# Nanobody mutations against the head-tail joining protein from Spartinivicinus

The target is the head-tail joining protein from Spartinivicinus, possibly one domain of it.

Target sequence: MSFYESLAGTAVNLLQQFGTQTVLIRTTGEEFDPVTGRVTPGTTEQLKTNGVLTSFTKTTETALGGNIVAGDMLLVLSAEVEPLSTDKLLVNGEPWTIVRILPVNPAGTPISYKVQVRK

Starting nanobody, with both chains numbered sequentially: QVQLVESGGGVVQTGDSLMLSCTVSGHIPSNHLTGWFRQTPRKQREFVAAILSNGLRLIYGNSVKGRFTVSRDNAKNMVYLRMNSLKPEDTAVYFCAVILNIGRSYFYEGDVDYWGQGTQVTVSS

The two are predicted to dock like this:
């Protein structure tokens, strides 16, 4: 197990132990496949994971290019589930919109996701 | 070797609630989905809902989203389907199902590795 894989495991455990329940709601609509003529019915998934809402740091503000508006928060999200920008988000049951996702993936190993979220 | 036993089916009225149970026995590989399909006459079995063995991934067909809730109790080896706001079009035989290939977002009848015997749910107008 590499150093970064060990670090990812530690981050997952800390967010499990000290984080808040976070749910990604991922909806897929009906999809038409023009090659087969088949329509795949849509689904809604709930992906339960862990995160922590926190304030932006100067480093994170710089990485976001000054596109932070009043009321935005930073969600530090477990790498157990990769978020998509189109997911709906519940943090401790409260709805938030994903604005931008900054992966924390040194050497290609995801440790966490820093997610700019907005009410 | 794997056995799935459904219970809780019956006849109810439009707008009622009903809870189905599935008792799962036998050895199943880690990281599997257990869930529910339903079948009306002359149609293929339709995916309803499923839950991952660790309880952290729940999947609903859009026709039942917001009305049905899937859950599990690993201590009892049971999976449940709570069906609220029932409509006549929910009338079907409901089958408990185990799916080992968990990497898809929608599931067809052919994706199922183990089936239950089915339980009838009838929703009167």
């Amino acid at each position: 197990m590499s150093f970064y894989e060990s670090l990812a495991g530690t981050a997952v455990n800390l967010l499990q132990q000290f984080g808040t329940q976070t749910v990604l709601i991922r909806t897929t609509g009906e999809e038409f496949d023009p090659v087969t003529g088949r329509v795949t019915p849509g689904t809604t998934e709930q992906l339960k994971t862990n995160g922590v809402l926190t304030s932006f740091t100067k480093t994170t503000e710089t990485a976001l290019g000054g596109n932070i508006v009043a009321g935005d928060m930073l969600l530090v999200l477990s790498a157990e589930v990769e978020p998509l920008s189109t997911d709906k988000l519940l943090v401790n049951g409260e709805p938030w919109t994903i604005v931008r996702i900054l992966p924390v993936n040194p050497a290609g190993t995801p440790i966490s996701y820093k997610v700019q979220v907005r009410k | 070797q794997v056995q799935l036993v459904e219970s809780g089916g019956g006849v109810v009225q439009t707008g009622d609630s009903l809870m189905l149970s599935c008792t799962v026995s036998g050895h199943i590989p880690s990281n599997h989905l257990t869930g529910w399909f339903r079948q009306t006459p002359r149609k293929q079995r339709e995916f309803v809902a499923a839950i991952l063995s660790n309880g952290l991934r729940l999947i609903y067909g859009n026709s039942v989203k917001g009305r049905f809730t899937v859950s599990r109790d690993n201590a009892k080896n049971m999976v449940y389907l709570r069906m609220n706001s029932l409509k006549p079009e929910d009338t079907a035989v409901y089958f408990c199902a185990v799916i080992l290939n968990i990497g898809r977002s929608y599931f067809y009848e052919g994706d199922v590795d183990y089936w239950g015997q089915g339980t009838q749910v009838t929703v009167s107008s």

Everything said here about binding, like every structure described, comes from a computed prediction of the interface, and nothing was measured in a laboratory.

## 1. L56K, R57E and Y106S

The first variant changed two neighbors in CDR2 and one residue in CDR3. In the starting design, L56 paired backbone to backbone with the target's K48 and also rested its side chain there. R57 formed a salt bridge with the target's E45 and lay against L47, while Y106 covered T40, P41 and T43.

Predicted binding was much weaker, so the starting design remained the best design so far. The model found no reliable placement for this variant, so its new contacts cannot be read. A likely contributor is R57E, which puts a negative charge where a positive one had faced E45.

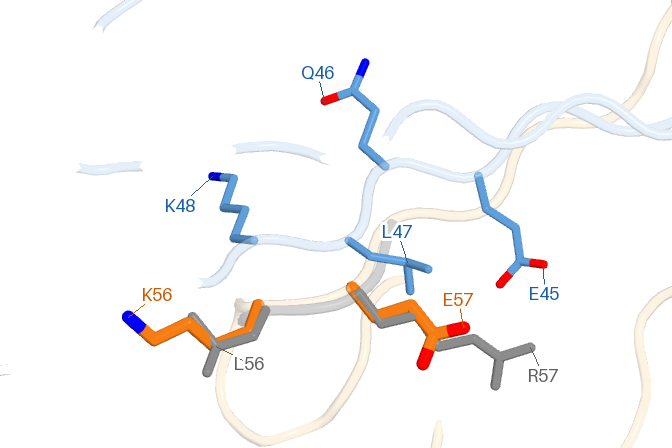
Close-up of R57E and L56K laid onto the earlier design's pose, with old side chains in gray, new ones in orange and target residues E45, Q46, L47 and K48 in blue. Only one of the repeated predictions is pictured each time, with dashes for its possible hydrogen bonds; the description keeps to bonds found in a majority of the models.

## 2. I59V, Y106R and Y108L

This variant combined one CDR2 mutation with two in CDR3. I59 sat against the target's T43 and E45, Y106 covered T40, P41 and T43, and Y108 hydrogen-bonded to T40.

The trio is predicted to stabilize the complex, and it became the best design so far. V59 kept both of its predecessor's contacts. R106 reached a different set of target residues: it formed a salt bridge with E31, hydrogen-bonded to the backbone of G29, and lay against T28, E31 and T40. L108 gave up the hydrogen bond but rested on R38 and T40. The gain probably owes something to the opposite charges of R106 and E31, though the three mutations were not separated.

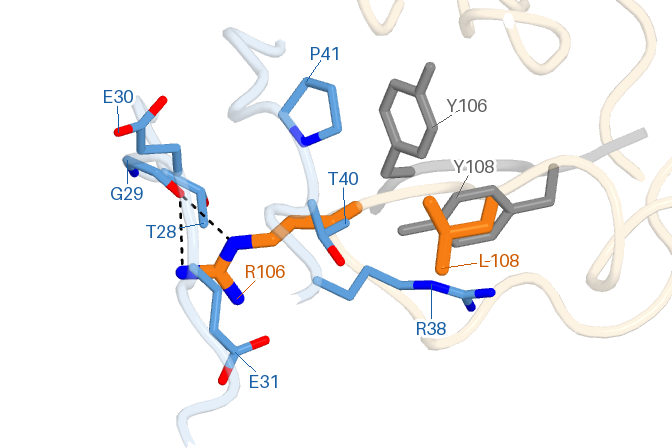
Close-up of Y106R and Y108L with target residues T28, G29, E30, E31, R38, T40 and P41.

## 3. G55N and S105K

G55, in CDR2, had only marginal contact with the target's K48. S105, in CDR3, touched T28 and used its backbone to hydrogen-bond to T43.

Predicted binding was essentially unchanged, and the pair was not carried forward. N55 remained marginal, and K105 kept both of the serine's contacts. Elsewhere, the binder's L56 no longer rested on K48, and N62 lost its hydrogen bond to the backbone of T28. The preserved contacts at the mutated positions fit the flat result, but the contacts do not show why the losses elsewhere cost so little.

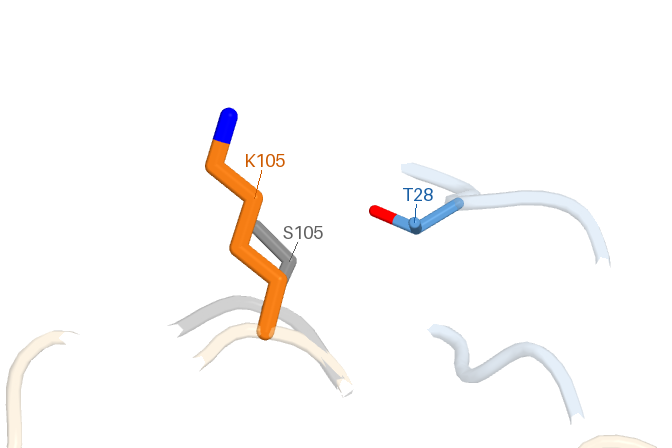
Close-up of S105K with target residue T28.

## 4. L58Q and R106Y

L58, in CDR2, paired backbone to backbone with the target's Q46. R106, in CDR3, held the salt bridge with E31, the hydrogen bond to the backbone of G29, and contacts with T28 and T40.

The complex is predicted to be strongly destabilized, so the best design so far was kept. The modelled nanobody had no dependable position on the target. Tyrosine carries no charge to pair with E31, which may explain part of the drop. It was, however, the starting residue at this position, so it is not unworkable in every context, and L58Q may also have contributed.

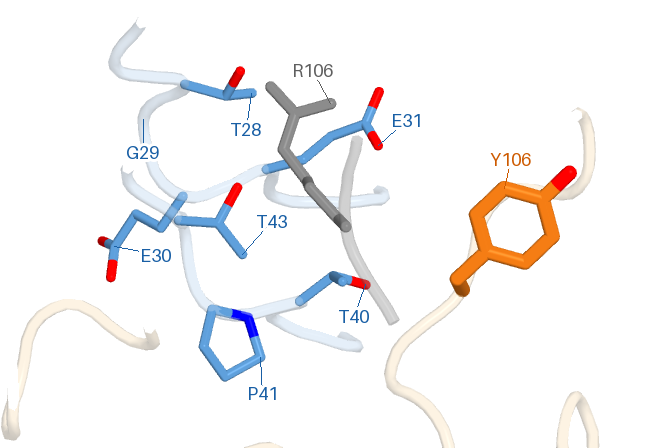
Close-up of R106Y laid onto the earlier design's pose, with target residues T28, G29, E30, E31, T40, P41 and T43.

## 5. L58Y and V59R

Both mutations fell in CDR2. L58 made its backbone pairing with the target's Q46, and V59 nestled against T43 and E45.

Much weaker binding was predicted, and neither mutation was retained. Again the model could not settle on how the two proteins meet. Arginine might have been expected to attract E45, but any such benefit did not rescue the variant. One inference is that position 59 suits a small hydrophobic side chain better than a long charged one, although L58Y clouds the comparison.

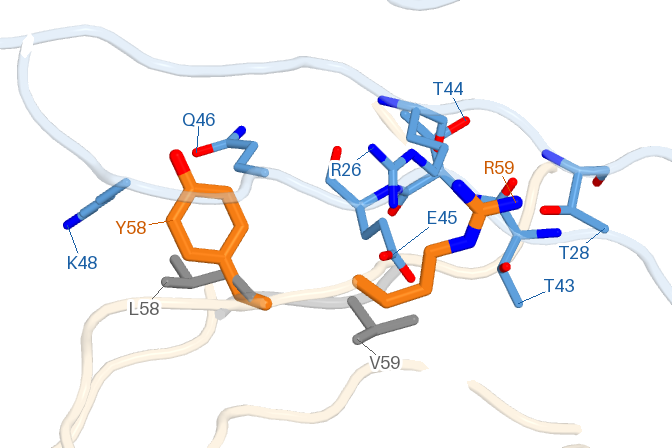
Close-up of V59R and L58Y laid onto the earlier design's pose, with target residues R26, T28, T43, T44, E45, Q46 and K48.

## 6. G55W, L56E and R106Q

Here the CDR2 residues G55 and L56 changed together with R106 in CDR3. G55 only grazed the target's K48, L56 paired with K48 through the backbone and rested on it, and R106 bridged to E31 while also engaging T28, G29 and T40.

The outcome was a large predicted loss of binding, leaving the best design so far in place. No trustworthy interface emerged from which to read new contacts. Glutamine is polar but neutral, so it cannot replace arginine's salt bridge with E31. That is a plausible part of the loss, with the two CDR2 mutations left unresolved.

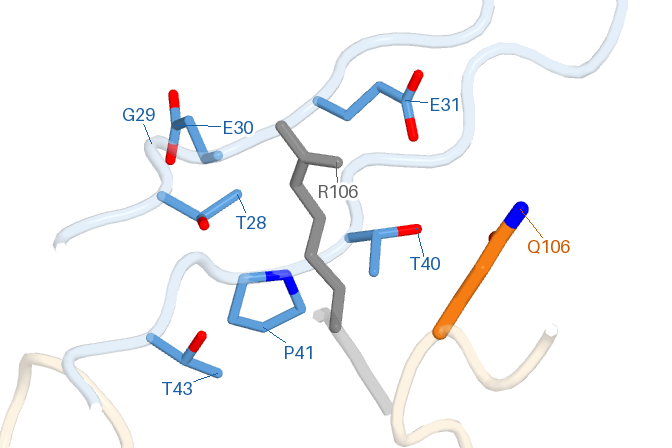
Close-up of R106Q laid onto the earlier design's pose, with target residues T28, G29, E30, E31, T40, P41 and T43.

## 7. L56N and S105V

L56, in CDR2, paired with the target's K48 through the backbone and lay against it. S105, in CDR3, touched T28 and hydrogen-bonded to T43 through its own backbone.

Predicted binding was stronger, and both mutations were carried forward in a new best design so far. N56 reproduced both of leucine's contacts with K48. V105 kept the backbone hydrogen bond to T43 but no longer touched T28. These contacts do not explain the improvement, nor do they show which mutation was responsible.

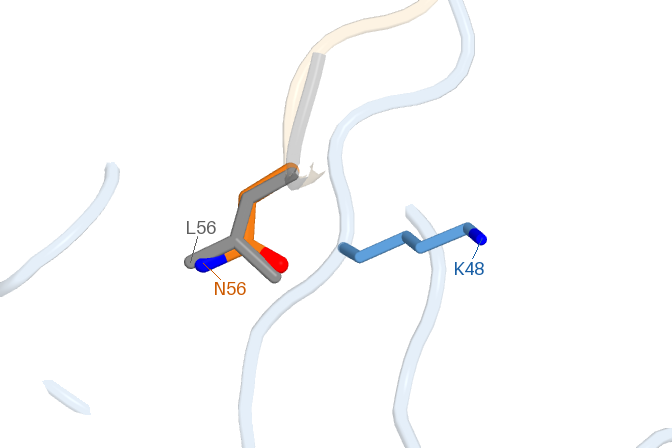
Close-up of L56N with target residue K48.

## 8. N56Y, L58W and V59I

Three CDR2 residues changed at once. N56 and L58 made backbone pairings with the target's K48 and Q46 respectively, and both rested on K48. V59 contacted T43 and E45.

The variant is predicted to destabilize the complex severely, so it was set aside. Yet the listed contacts survived: Y56 and I59 matched their predecessors, and W58 even added contact with Q46. The contacts therefore do not account for the loss. All three new side chains are larger, so crowding is a possible cause. Isoleucine at 59 was already present in the starting design, which makes it a less obvious suspect.

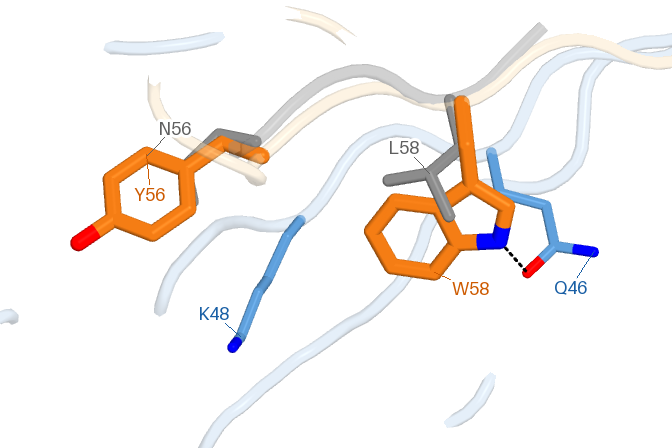
Close-up of L58W and N56Y with target residues Q46 and K48.

## 9. L58I, V59I and R106Y

In CDR2, L58 paired with the target's Q46 and rested on K48, while V59 sat against T43 and E45. In CDR3, R106 provided the salt bridge with E31 and its surrounding contacts.

Binding was predicted to be far weaker, and the best design so far stood. I58 kept the backbone pairing but lost K48, whereas I59 kept both of valine's contacts. Y106 now rested on T40 and P41, without the links to T28, G29 and E31. The binder's L108 also lost T40. The missing charge pair with E31 is a likely factor, though the three mutations cannot be ranked.

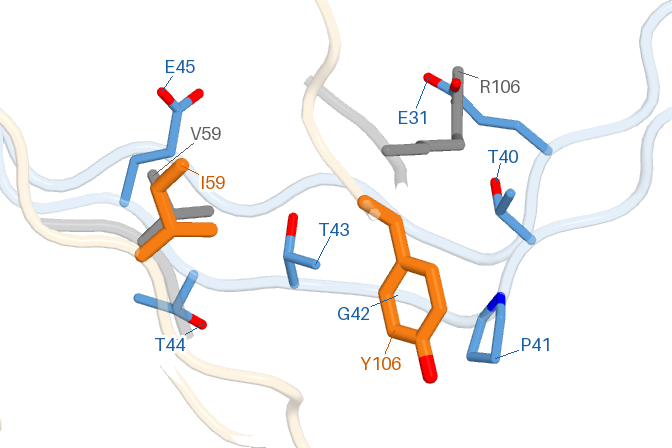
Close-up of R106Y and V59I with target residues E31, T40, P41, G42, T43, T44 and E45.

## 10. G55S, R57W and V59T

This variant stayed within CDR2. G55 had slight contact with the target's K48, R57 formed the salt bridge with E45 and lay on L47, and V59 covered T43 and E45.

A large loss of predicted binding followed, and none of the three was adopted. The docking of the variant remained unresolved in the model. Tryptophan offers a broad aromatic surface but no positive charge for E45, so losing that charge pair probably hurt. The effects of G55S and V59T remain unknown.

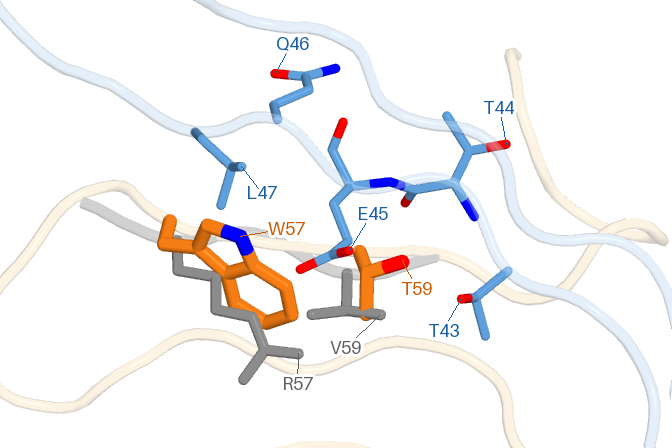
Close-up of R57W and V59T laid onto the earlier design's pose, with target residues T43, T44, E45, Q46 and L47.

## 11. N56Y, R106Y and F107Y

Tyrosine was placed at one CDR2 and two CDR3 positions. N56 held its backbone pairing with the target's K48, R106 engaged E31, T28, G29 and T40, and F107 made only light contact with T40.

The complex is predicted to be much less stable, so the best design so far was unchanged. The computed pose was too uncertain to assign new contacts. As before, a neutral tyrosine at 106 cannot form the charge pair with E31. That fits the result without clearing the other two mutations.

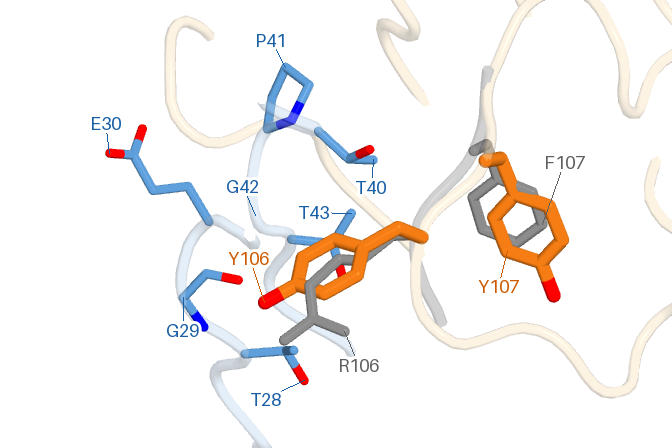
Close-up of R106Y and F107Y laid onto the earlier design's pose, with target residues T28, G29, E30, T40, P41, G42 and T43.

## 12. L58N and V59E

Two adjacent CDR2 residues were altered. L58 paired with the target's Q46 and rested on K48, and V59 lay against T43 and E45.

Predicted binding fell sharply, and the earlier residues were kept. No reliable arrangement of the complex was obtained. Both mutations replace a hydrophobic side chain with a polar or charged one, and E59 would also bring a second negative charge near E45. Either change could plausibly be harmful, but the pair was never split.

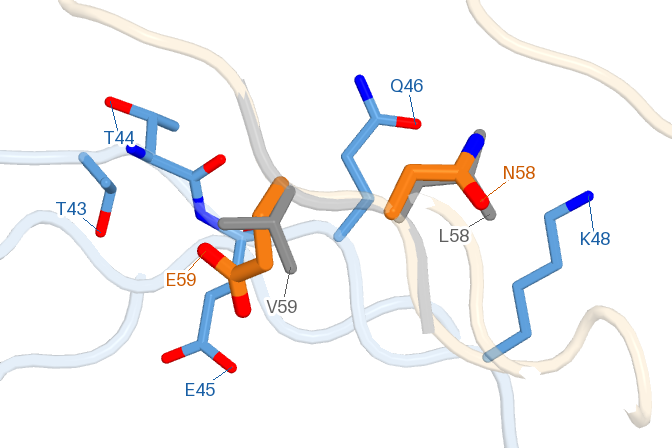
Close-up of L58N and V59E laid onto the earlier design's pose, with target residues T43, T44, E45, Q46 and K48.

## 13. L58E, R106D and L108R

L58, in CDR2, contacted the target's Q46 and K48. In CDR3, R106 formed the salt bridge with E31, and L108 rested on T40.

This combination is predicted to destabilize the complex greatly, and it was not taken up. The model gave no firm binding position. R106D reverses the charge facing E31, turning a likely attraction into a likely repulsion. The other two mutations also introduced charges, so the blame cannot be assigned to one residue.

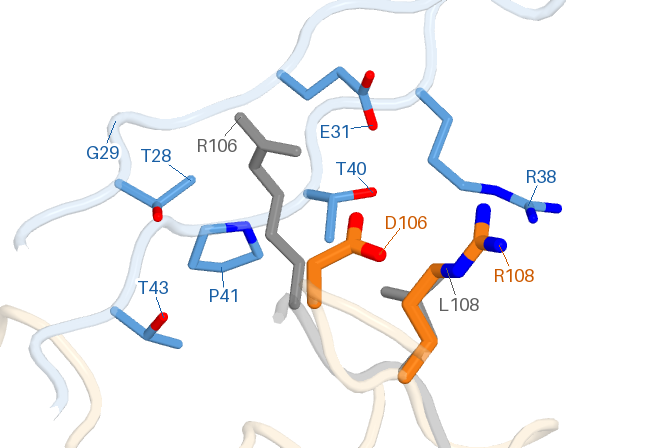
Close-up of R106D and L108R laid onto the earlier design's pose, with target residues T28, G29, E31, R38, T40, P41 and T43.

## 14. N56Y, V59N and R106Q

The CDR2 residue N56 paired with the target's K48, and its neighbor V59 touched T43 and E45. R106, in CDR3, was bound to E31 by its salt bridge and to the backbone of G29 by a hydrogen bond.

Much weaker binding was expected from the model, so the best design so far was retained. The variant's contacts could not be established. Glutamine again removes the positive charge opposite E31, a reasonable partial explanation, while V59N also replaces a hydrophobic side chain with a polar one.

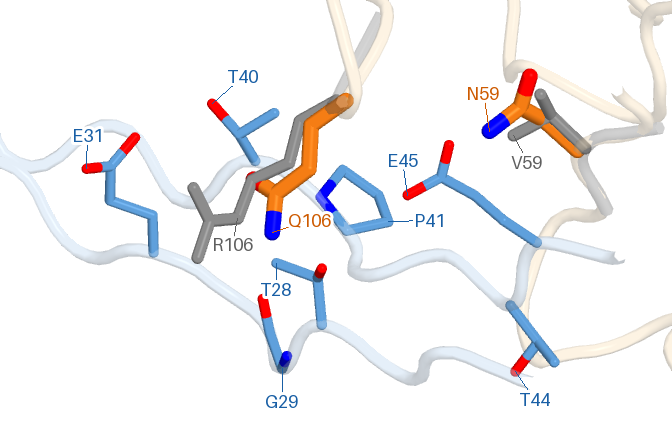
Close-up of R106Q and V59N laid onto the earlier design's pose, with target residues T28, G29, E31, T40, P41, T44 and E45.

## 15. V105I and F107L

Both mutations flanked R106 in CDR3. V105 hydrogen-bonded to the target's T43 through its backbone, and F107 lightly touched T40.

Predicted binding was plainly weaker, and neither mutation was carried forward. I105 stayed near T43 but lost the hydrogen bond, and L107 had no lasting contact with the target. R106, though unchanged, lost its hydrogen bond to the backbone of G29 and its packing against T28 and E31. The loss of these contacts probably explains the decline, though not which neighbor caused it.

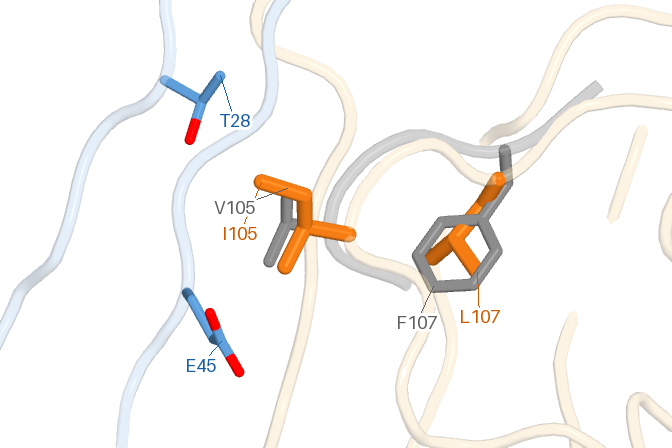
Close-up of V105I and F107L with target residues T28 and E45.

## 16. G55L, V105K and F107W

G55, in CDR2, was at the edge of contact with the target's K48. In CDR3, V105 supplied the backbone hydrogen bond to T43, and F107 brushed T40.

The variant is predicted to bind far more weakly, so it did not replace the best design so far. Its position on the target could not be modelled with confidence, and the contacts offer no explanation. Lysine at 105 had made little difference when paired with G55N in an earlier background, so it cannot simply be blamed here.

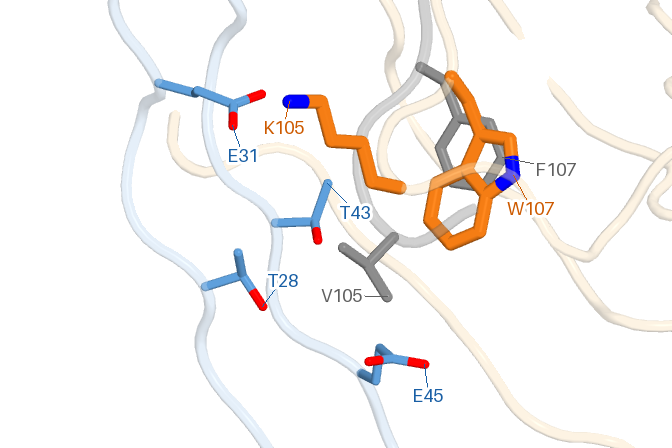
Close-up of V105K and F107W laid onto the earlier design's pose, with target residues T28, E31, T43 and E45.

## The best design overall

The best design overall was the variant from the seventh trial. It differs from the start by L56N, I59V, S105V, Y106R and Y108L, and its predicted binding is stronger than that of the starting design.

Final nanobody sequence: QVQLVESGGGVVQTGDSLMLSCTVSGHIPSNHLTGWFRQTPRKQREFVAAILSNGNRLVYGNSVKGRFTVSRDNAKNMVYLRMNSLKPEDTAVYFCAVILNIGRVRFLEGDVDYWGQGTQVTVSS

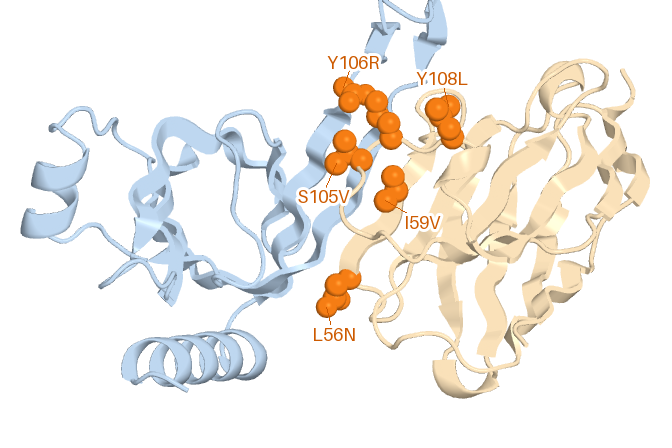
The whole final complex, with the target in pale blue, the binder in pale orange and the side chains that differ from the start as orange spheres.

## What this target wants from a binder

The predictions favor positive charge at two binder positions: R57 facing the target's E45, and R106 facing E31. Glutamate and tryptophan at 57, and tyrosine, glutamine and aspartate at 106, appeared only in much weaker variants once these arginines were in place. Tyrosine at 106 did belong to the starting design, so the arginine looks like an improvement in context and not an absolute requirement.

At 59, the predictions favor a compact hydrophobic residue, where valine or isoleucine can cover T43 and E45. Arginine, threonine, glutamate and asparagine there all came with large losses. Leucine is the safest choice at 58, since none of its replacements appeared in a successful variant. At 56, asparagine or leucine can sit beside K48, whereas lysine, glutamate and tyrosine are riskier.

In CDR3, valine at 105, phenylalanine at 107 and leucine at 108 are the favored set. The backbone hydrogen bond from 105 to T43 seems worth preserving, and changes beside R106 call for caution. The binder's framework residues Y60, N62 and K65 also contact the target: all three reach T44, and N62 additionally reaches T28, G42 and T43. They were never mutated, so their importance is untested.

Every variant carried at least two mutations. These preferences are therefore patterns across combinations, and testing single mutations would be the clearest way to separate them.